The starting design is a nanobody that sets its CDR2 against a short helix and neighbouring loops of the target, while its CDR3 reaches along a second helix. The target is a bacterial restriction system protein with an Mrr-like N-terminal domain. Nothing here has been assayed: the structures and all effects on binding are a model's predictions.

Target: MNSKPNRITESKIGIAALRIMASRPSGEATVHRIKKEMPNYVNLTSEDREQSETRPNEEMWEQQVRNLKSHAATEGNIFCEGFADTPRKGVYKITTAGRSHLRGMGY

Starting nanobody: EVQLVESGGGLVQAGGSLRLSCAASGRTSSIYAMGWFRQAPGKERTFVARIVLSTGRTYYADSVKGRFTISRDNAKNTVYLQMNSLKPEDTAIYYCAAKGFDGDFSTTYYWGQGTQVTVSS

Predicted starting complex, target first:
Amino acid sequence: MNSKPNRITESKIGIAALRIMASRPSGEATVHRIKKEMPNYVNLTSEDREQSETRPNEEMWEQQVRNLKSHAATEGNIFCEGFADTPRKGVYKITTAGRSHLRGMGY
Amino acid sequence: EVQLVESGGGLVQAGGSLRLSCAASGRTSSIYAMGWFRQAPGKERTFVARIVLSTGRTYYADSVKGRFTISRDNAKNTVYLQMNSLKPEDTAIYYCAAKGFDGDFSTTYYWGQGTQVTVSS
């Protein structure tokens, strides 16, 4: 288990974001709601809660939530894989493939 | 049991264009993304382009952005790679790839046999 780095990975943030989206009847969640709910889905360390160097009003894990979209071209990213989409600004929506992926992970 | 059949490779002059096609058959309902990788002699296979079938979103390697376009046929399990402004460094074997779920919802890649693209100066 837990000889792990002191910061949550973007991959784990991505899976939690999918779970938050899936918990919504529409499959859609605003980025604001994803941030609000994220602590209920992941364990955040003191390092995760450090101030972002580029956004002084955010903690580092919040930057990781925004990085999901800014890194959408990277293989493995939930948008690149097609597990989520952005139907409009500030809103993420889980896809059918995203729901299947969660099922394969046991969620 | 997904099969991928590629076509369209060949020899082309630098600055020219070429269009690759990849048709998927078999258990295609499990496929959620298709795309292209390439392998130059003595190098590892590298990502070129991907299209997500459910959303239509496309993604490209930096080295091909603005020159290559991936697209799909809405009625078929076929994707295309339009390659414009070709350069000698685009010379490689191009592989069609599909990503899908197996029977327990684990993700897996399916690969075509590859098609040679040679760009002469």

Numbering runs sequentially along each chain. Binder R50, R57 and K99 pair with the target's acidic E75, E81 and D85, while binder Y32, Y59, F101 and F105 supply aromatic packing. Each candidate is compared with the reference, the best design so far.

Q: Does changing R to S at position 57 gain or lose predicted affinity?

A: It loses affinity. In CDR2, R57 forms a salt bridge with target D85 and hydrogen bonds with T86. Serine is short and uncharged, so it probably cannot replace these links, and the candidate has no reliable pose.

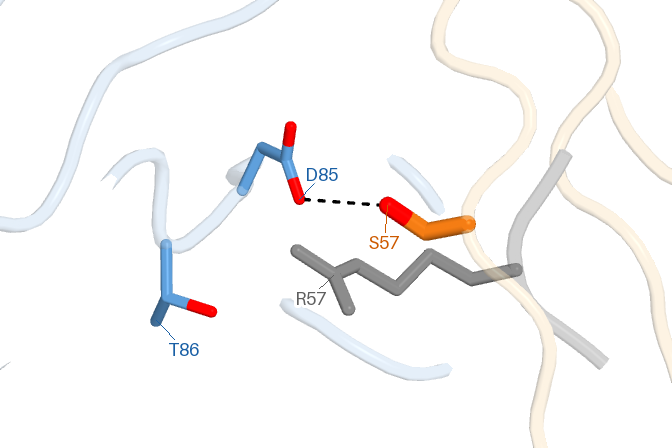
R to S at position 57 beside D85 and T86, with the old side chain gray, the new one orange and target residues blue. Here and below, any dashes link polar atoms that lie close in one sampled model; the text follows the consensus of the predictions, so the two can differ.

Q: Does Y to V at position 59 enhance predicted affinity?

A: No, it diminishes it. This CDR2 tyrosine lies against target A72, A73, F79 and C80 and hydrogen bonds to the F79 backbone. Valine has neither the ring nor the hydroxyl, which may be why the model cannot place it confidently.

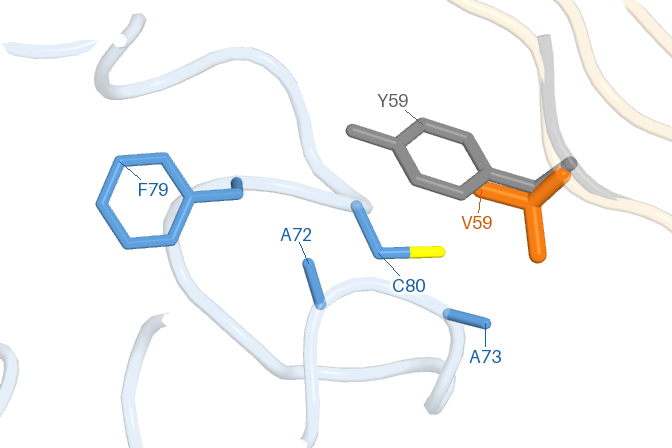
Y to V at position 59, overlaid on the earlier pose near target A72, A73, F79 and C80.

Q: If we change R to G at position 50 and F to Y at position 105, do we lose predicted affinity?

A: Yes, it falls. R50 in CDR2 pairs with target E75 and E81, and F105 in CDR3 rests on target S100 and R103. Removing the charge looks more disruptive than adding a hydroxyl, but the changes come together and the new pose is uncertain.

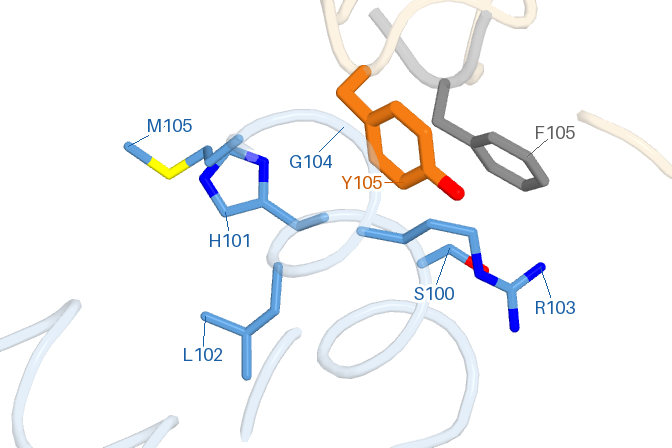
F to Y at position 105, overlaid on the earlier pose near target S100 through M105.

Q: Are K to R at position 99 and S to G at position 106 expected to increase affinity?

A: No, a decrease is expected. In CDR3, K99 forms a salt bridge with target E81, while S106 has no stable contact. Arginine keeps the charge but may fit less well. With two changes and no dependable pose, the cause stays open.

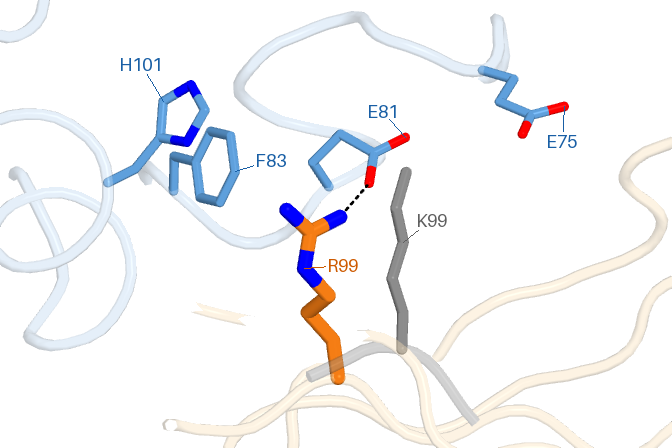
K to R at position 99 near target E75, E81, F83 and H101.

Q: Do S to G at position 106 and Y to T at position 109 raise, lower or preserve predicted binding?

A: They raise it greatly, and this candidate becomes the reference. G106 gains a backbone-to-backbone hydrogen bond with target S100, perhaps because glycine lets CDR3 approach the helix. T109 gives up the tyrosine's hydrogen bond to target E75, against which framework F47 now packs. Binder F101 shifts from target H101 toward T96, binder Y32 leaves F83, and binder F105 leaves S100. Neither change can take sole credit.

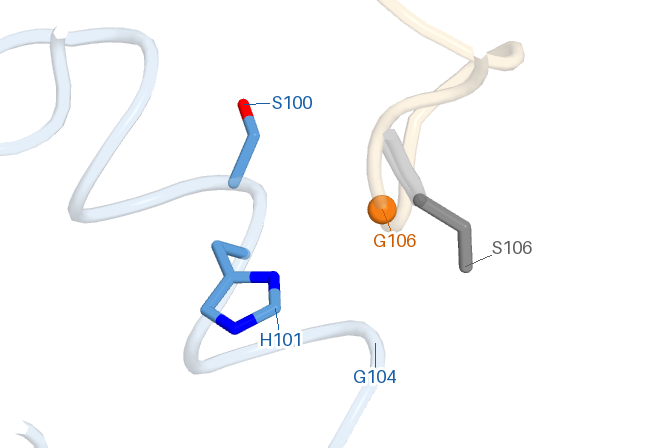
S to G at position 106 near target S100, H101 and G104, with the old binder overlaid on the new pose.

Q: Does D to N at position 104 gain or lose predicted affinity?

A: Neither, so the reference stays. D104 in CDR3 only grazes target R103, and asparagine makes no lasting contact. A backbone hydrogen bond from binder G106 to target S100 gives way to one from binder F105 to target G104, apparently an even trade.

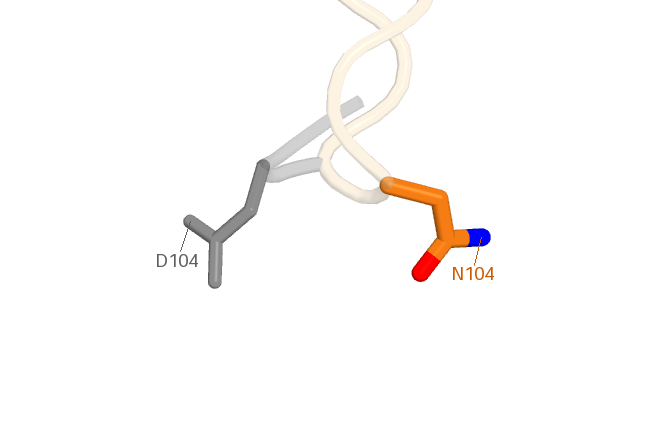
D to N at position 104, with the old binder overlaid on the new pose and no target residue close enough to draw.

Q: Do R to Y at position 50 and Y to I at position 59 enhance predicted affinity?

A: No, it is greatly diminished. R50 now bonds to the backbone of target C80 and pairs with E81, while Y59 covers the patch around F79. The candidate removes both the charge and that ring, and finds no convincing pose. Either loss could contribute.

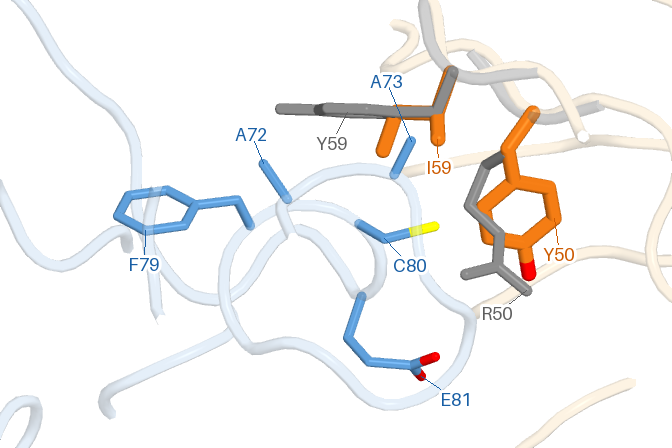
R to Y at position 50 and Y to I at position 59, overlaid on the earlier pose near target A72, A73, F79, C80 and E81.

Q: If we change D to G at position 102, do we lose predicted affinity?

A: No, we gain it, and the change is carried forward. Neither residue holds a steady contact from this CDR3 position, but binder G106 adds another hydrogen bond to target S100. The benefit seems indirect, perhaps from loop shape or from shedding a negative charge near an acidic surface.

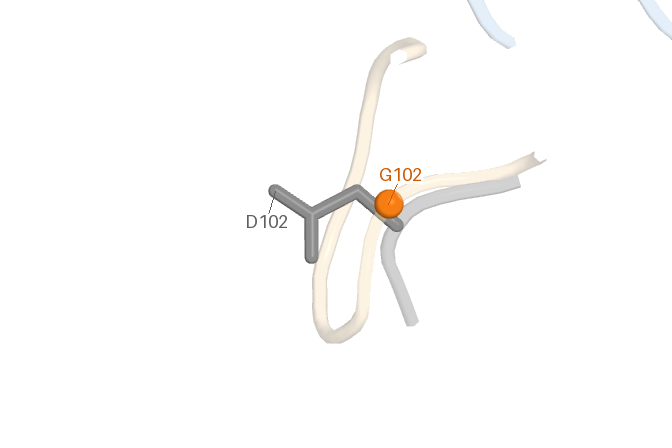
D to G at position 102, with no target residue close enough to draw.

Q: Is T to P at position 55 expected to increase affinity?

A: No, a decrease is expected. T55 in CDR2 sits against target D85, whereas proline scarcely reaches it. Proline also restricts the backbone and may distort the turn.

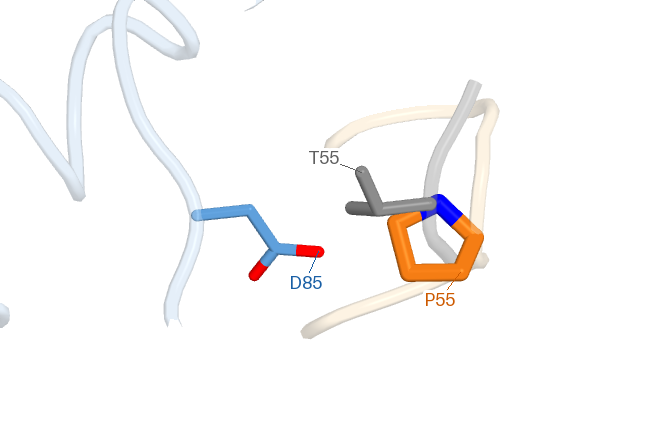
T to P at position 55 beside target D85.

Q: Do F to Q at position 101 and G to Y at position 106 raise, lower or preserve predicted binding?

A: They lower it sharply. F101 lies on target T96, A97 and S100, and G106 hydrogen bonds to S100. Glutamine makes the first site polar and tyrosine may crowd the second. The pose is too uncertain to say which matters more.

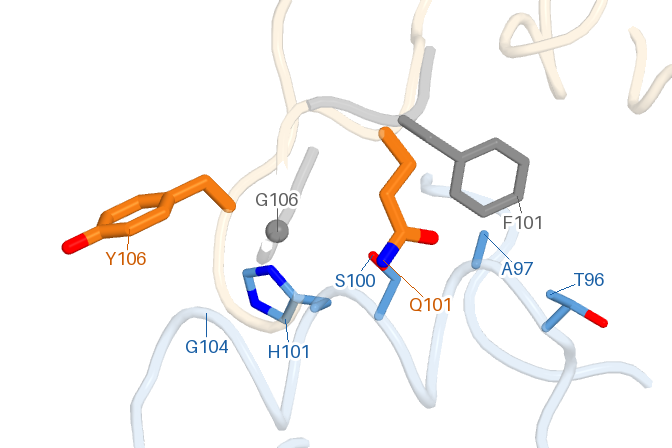
F to Q at position 101 and G to Y at position 106, overlaid on the earlier pose near target T96, A97, S100, H101 and G104.

Q: Does F to K at position 105 gain or lose predicted affinity?

A: It gains affinity, giving a new reference. The ring rests on target R103, whereas lysine merely brushes S100, H101 and G104, and binder G106 loses its backbone-to-backbone bond with S100. These contacts do not explain the gain.

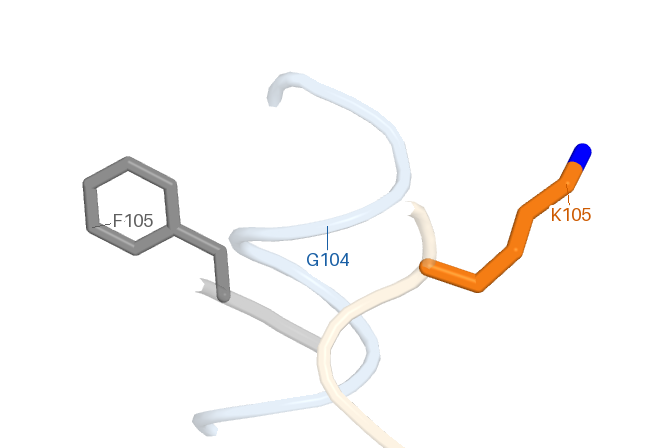
F to K at position 105 near target G104, with the old binder overlaid on the new pose.

Q: Does Y to W at position 59 enhance predicted affinity?

A: No, it is much diminished, and no trustworthy pose emerges. Tryptophan is aromatic, but it is bulkier and lacks the hydroxyl. Since valine also fares worse, the patch around target F79 seems to suit tyrosine's particular shape and hydrogen bond.

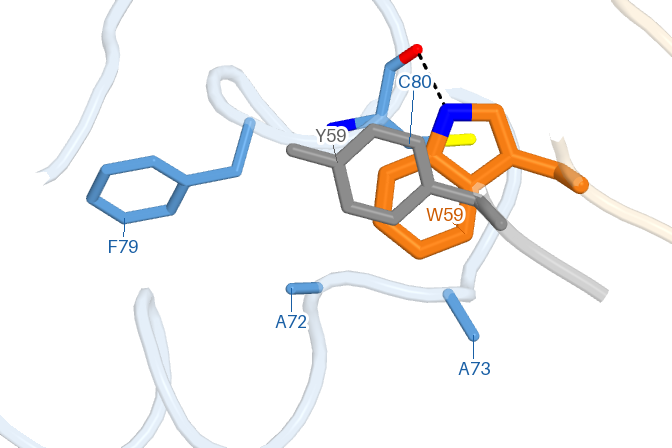
Y to W at position 59 near target A72, A73, F79 and C80.

Q: If we change F to T at position 101, do we lose predicted affinity?

A: No, it is about the same, and the reference stands. Threonine keeps contact with target A97 and S100 but not T96, and binder G106 loses its remaining bond to S100. A large ring appears unnecessary here.

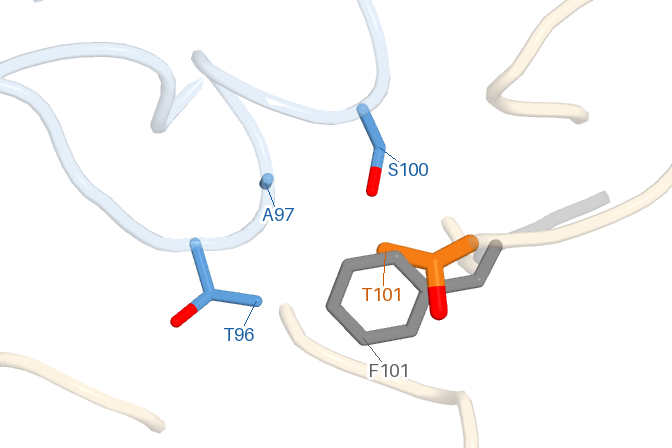
F to T at position 101 near target T96, A97 and S100.

Q: Is F to I at position 101 expected to increase affinity?

A: Yes, an increase is expected, and this becomes the reference. Isoleucine packs against target T96 and A97, giving up the ring's contact with S100. A branched, nonpolar side chain may fit this helix surface better than a flat ring or the smaller, more polar threonine.

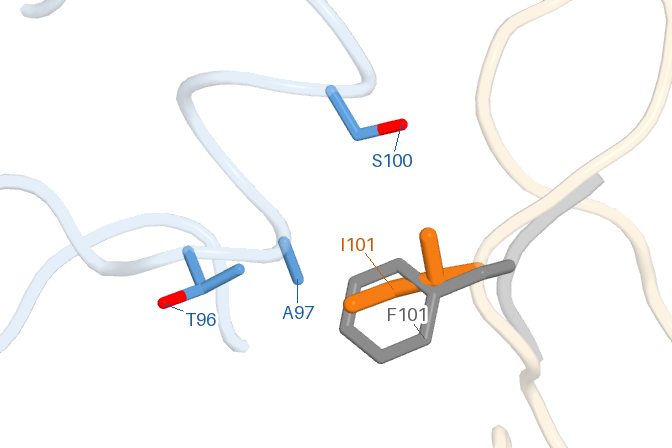
F to I at position 101 near target T96, A97 and S100.

Q: Does G to K at position 102 raise, lower or preserve predicted binding?

A: It preserves it, so glycine stays. Both residues just skim target S100. Binder D104 gains a salt bridge with target R103, binder G103 bonds to S100 and binder Y32 meets G82, while binder T107 leaves H101. Lysine's acceptability suggests the earlier gain here owes more to removing aspartate than to glycine's flexibility.

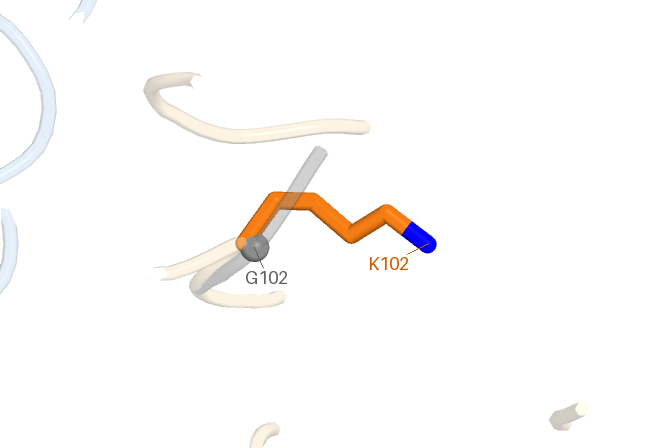
G to K at position 102, with no target residue close enough to draw.

Q: Do Y to F at position 32 and T to S at position 107 gain or lose predicted affinity?

A: They lose a great deal. Y32 in CDR1 touches target A97, and T107 in CDR3 touches target H101. Only a hydroxyl and a methyl are removed, yet the pose becomes unreliable. The contacts do not show which loss is responsible.

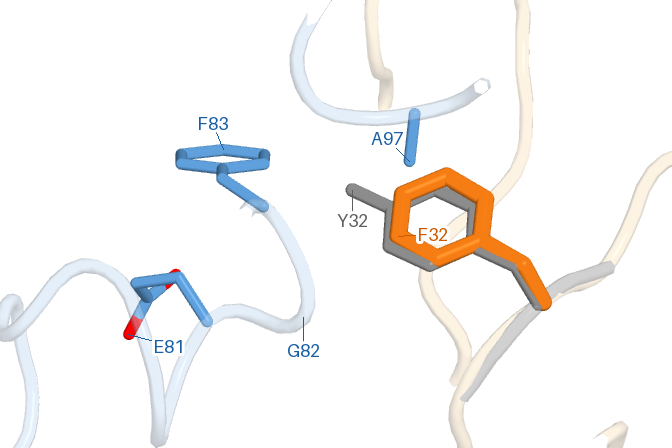
Y to F at position 32, overlaid on the earlier pose near target E81, G82, F83 and A97.

The best design overall carries I101, G102, K105, G106 and T109, all in CDR3. It is predicted to bind far better than the start, with a confidently modelled interface.

Final nanobody: EVQLVESGGGLVQAGGSLRLSCAASGRTSSIYAMGWFRQAPGKERTFVARIVLSTGRTYYADSVKGRFTISRDNAKNTVYLQMNSLKPEDTAIYYCAAKGIGGDKGTTTYWGQGTQVTVSS

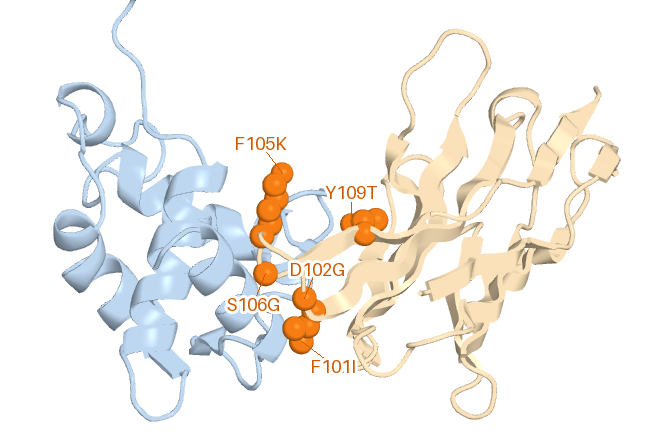
The final complex, with the target pale blue, the binder pale orange and the changed side chains as orange spheres.

On this target, the predictions favor positive side chains facing the acidic residues: binder R57 at D85, and binder R50 and K99 at E81, though these last two are only ever changed in combination. They favor tyrosine at binder position 59 over target A72, A73, F79 and C80, and threonine at position 55 beside D85. Framework F37 and F47 cover target E75.

Along the helix from target T96 to G104, the predictions favor a branched hydrophobic residue at binder position 101, no aspartate at 102, lysine over phenylalanine at 105, and G106 together with T109. They argue against shortening R57, replacing Y59, putting proline at 55, combining Q101 with Y106, or trimming Y32 and T107 together.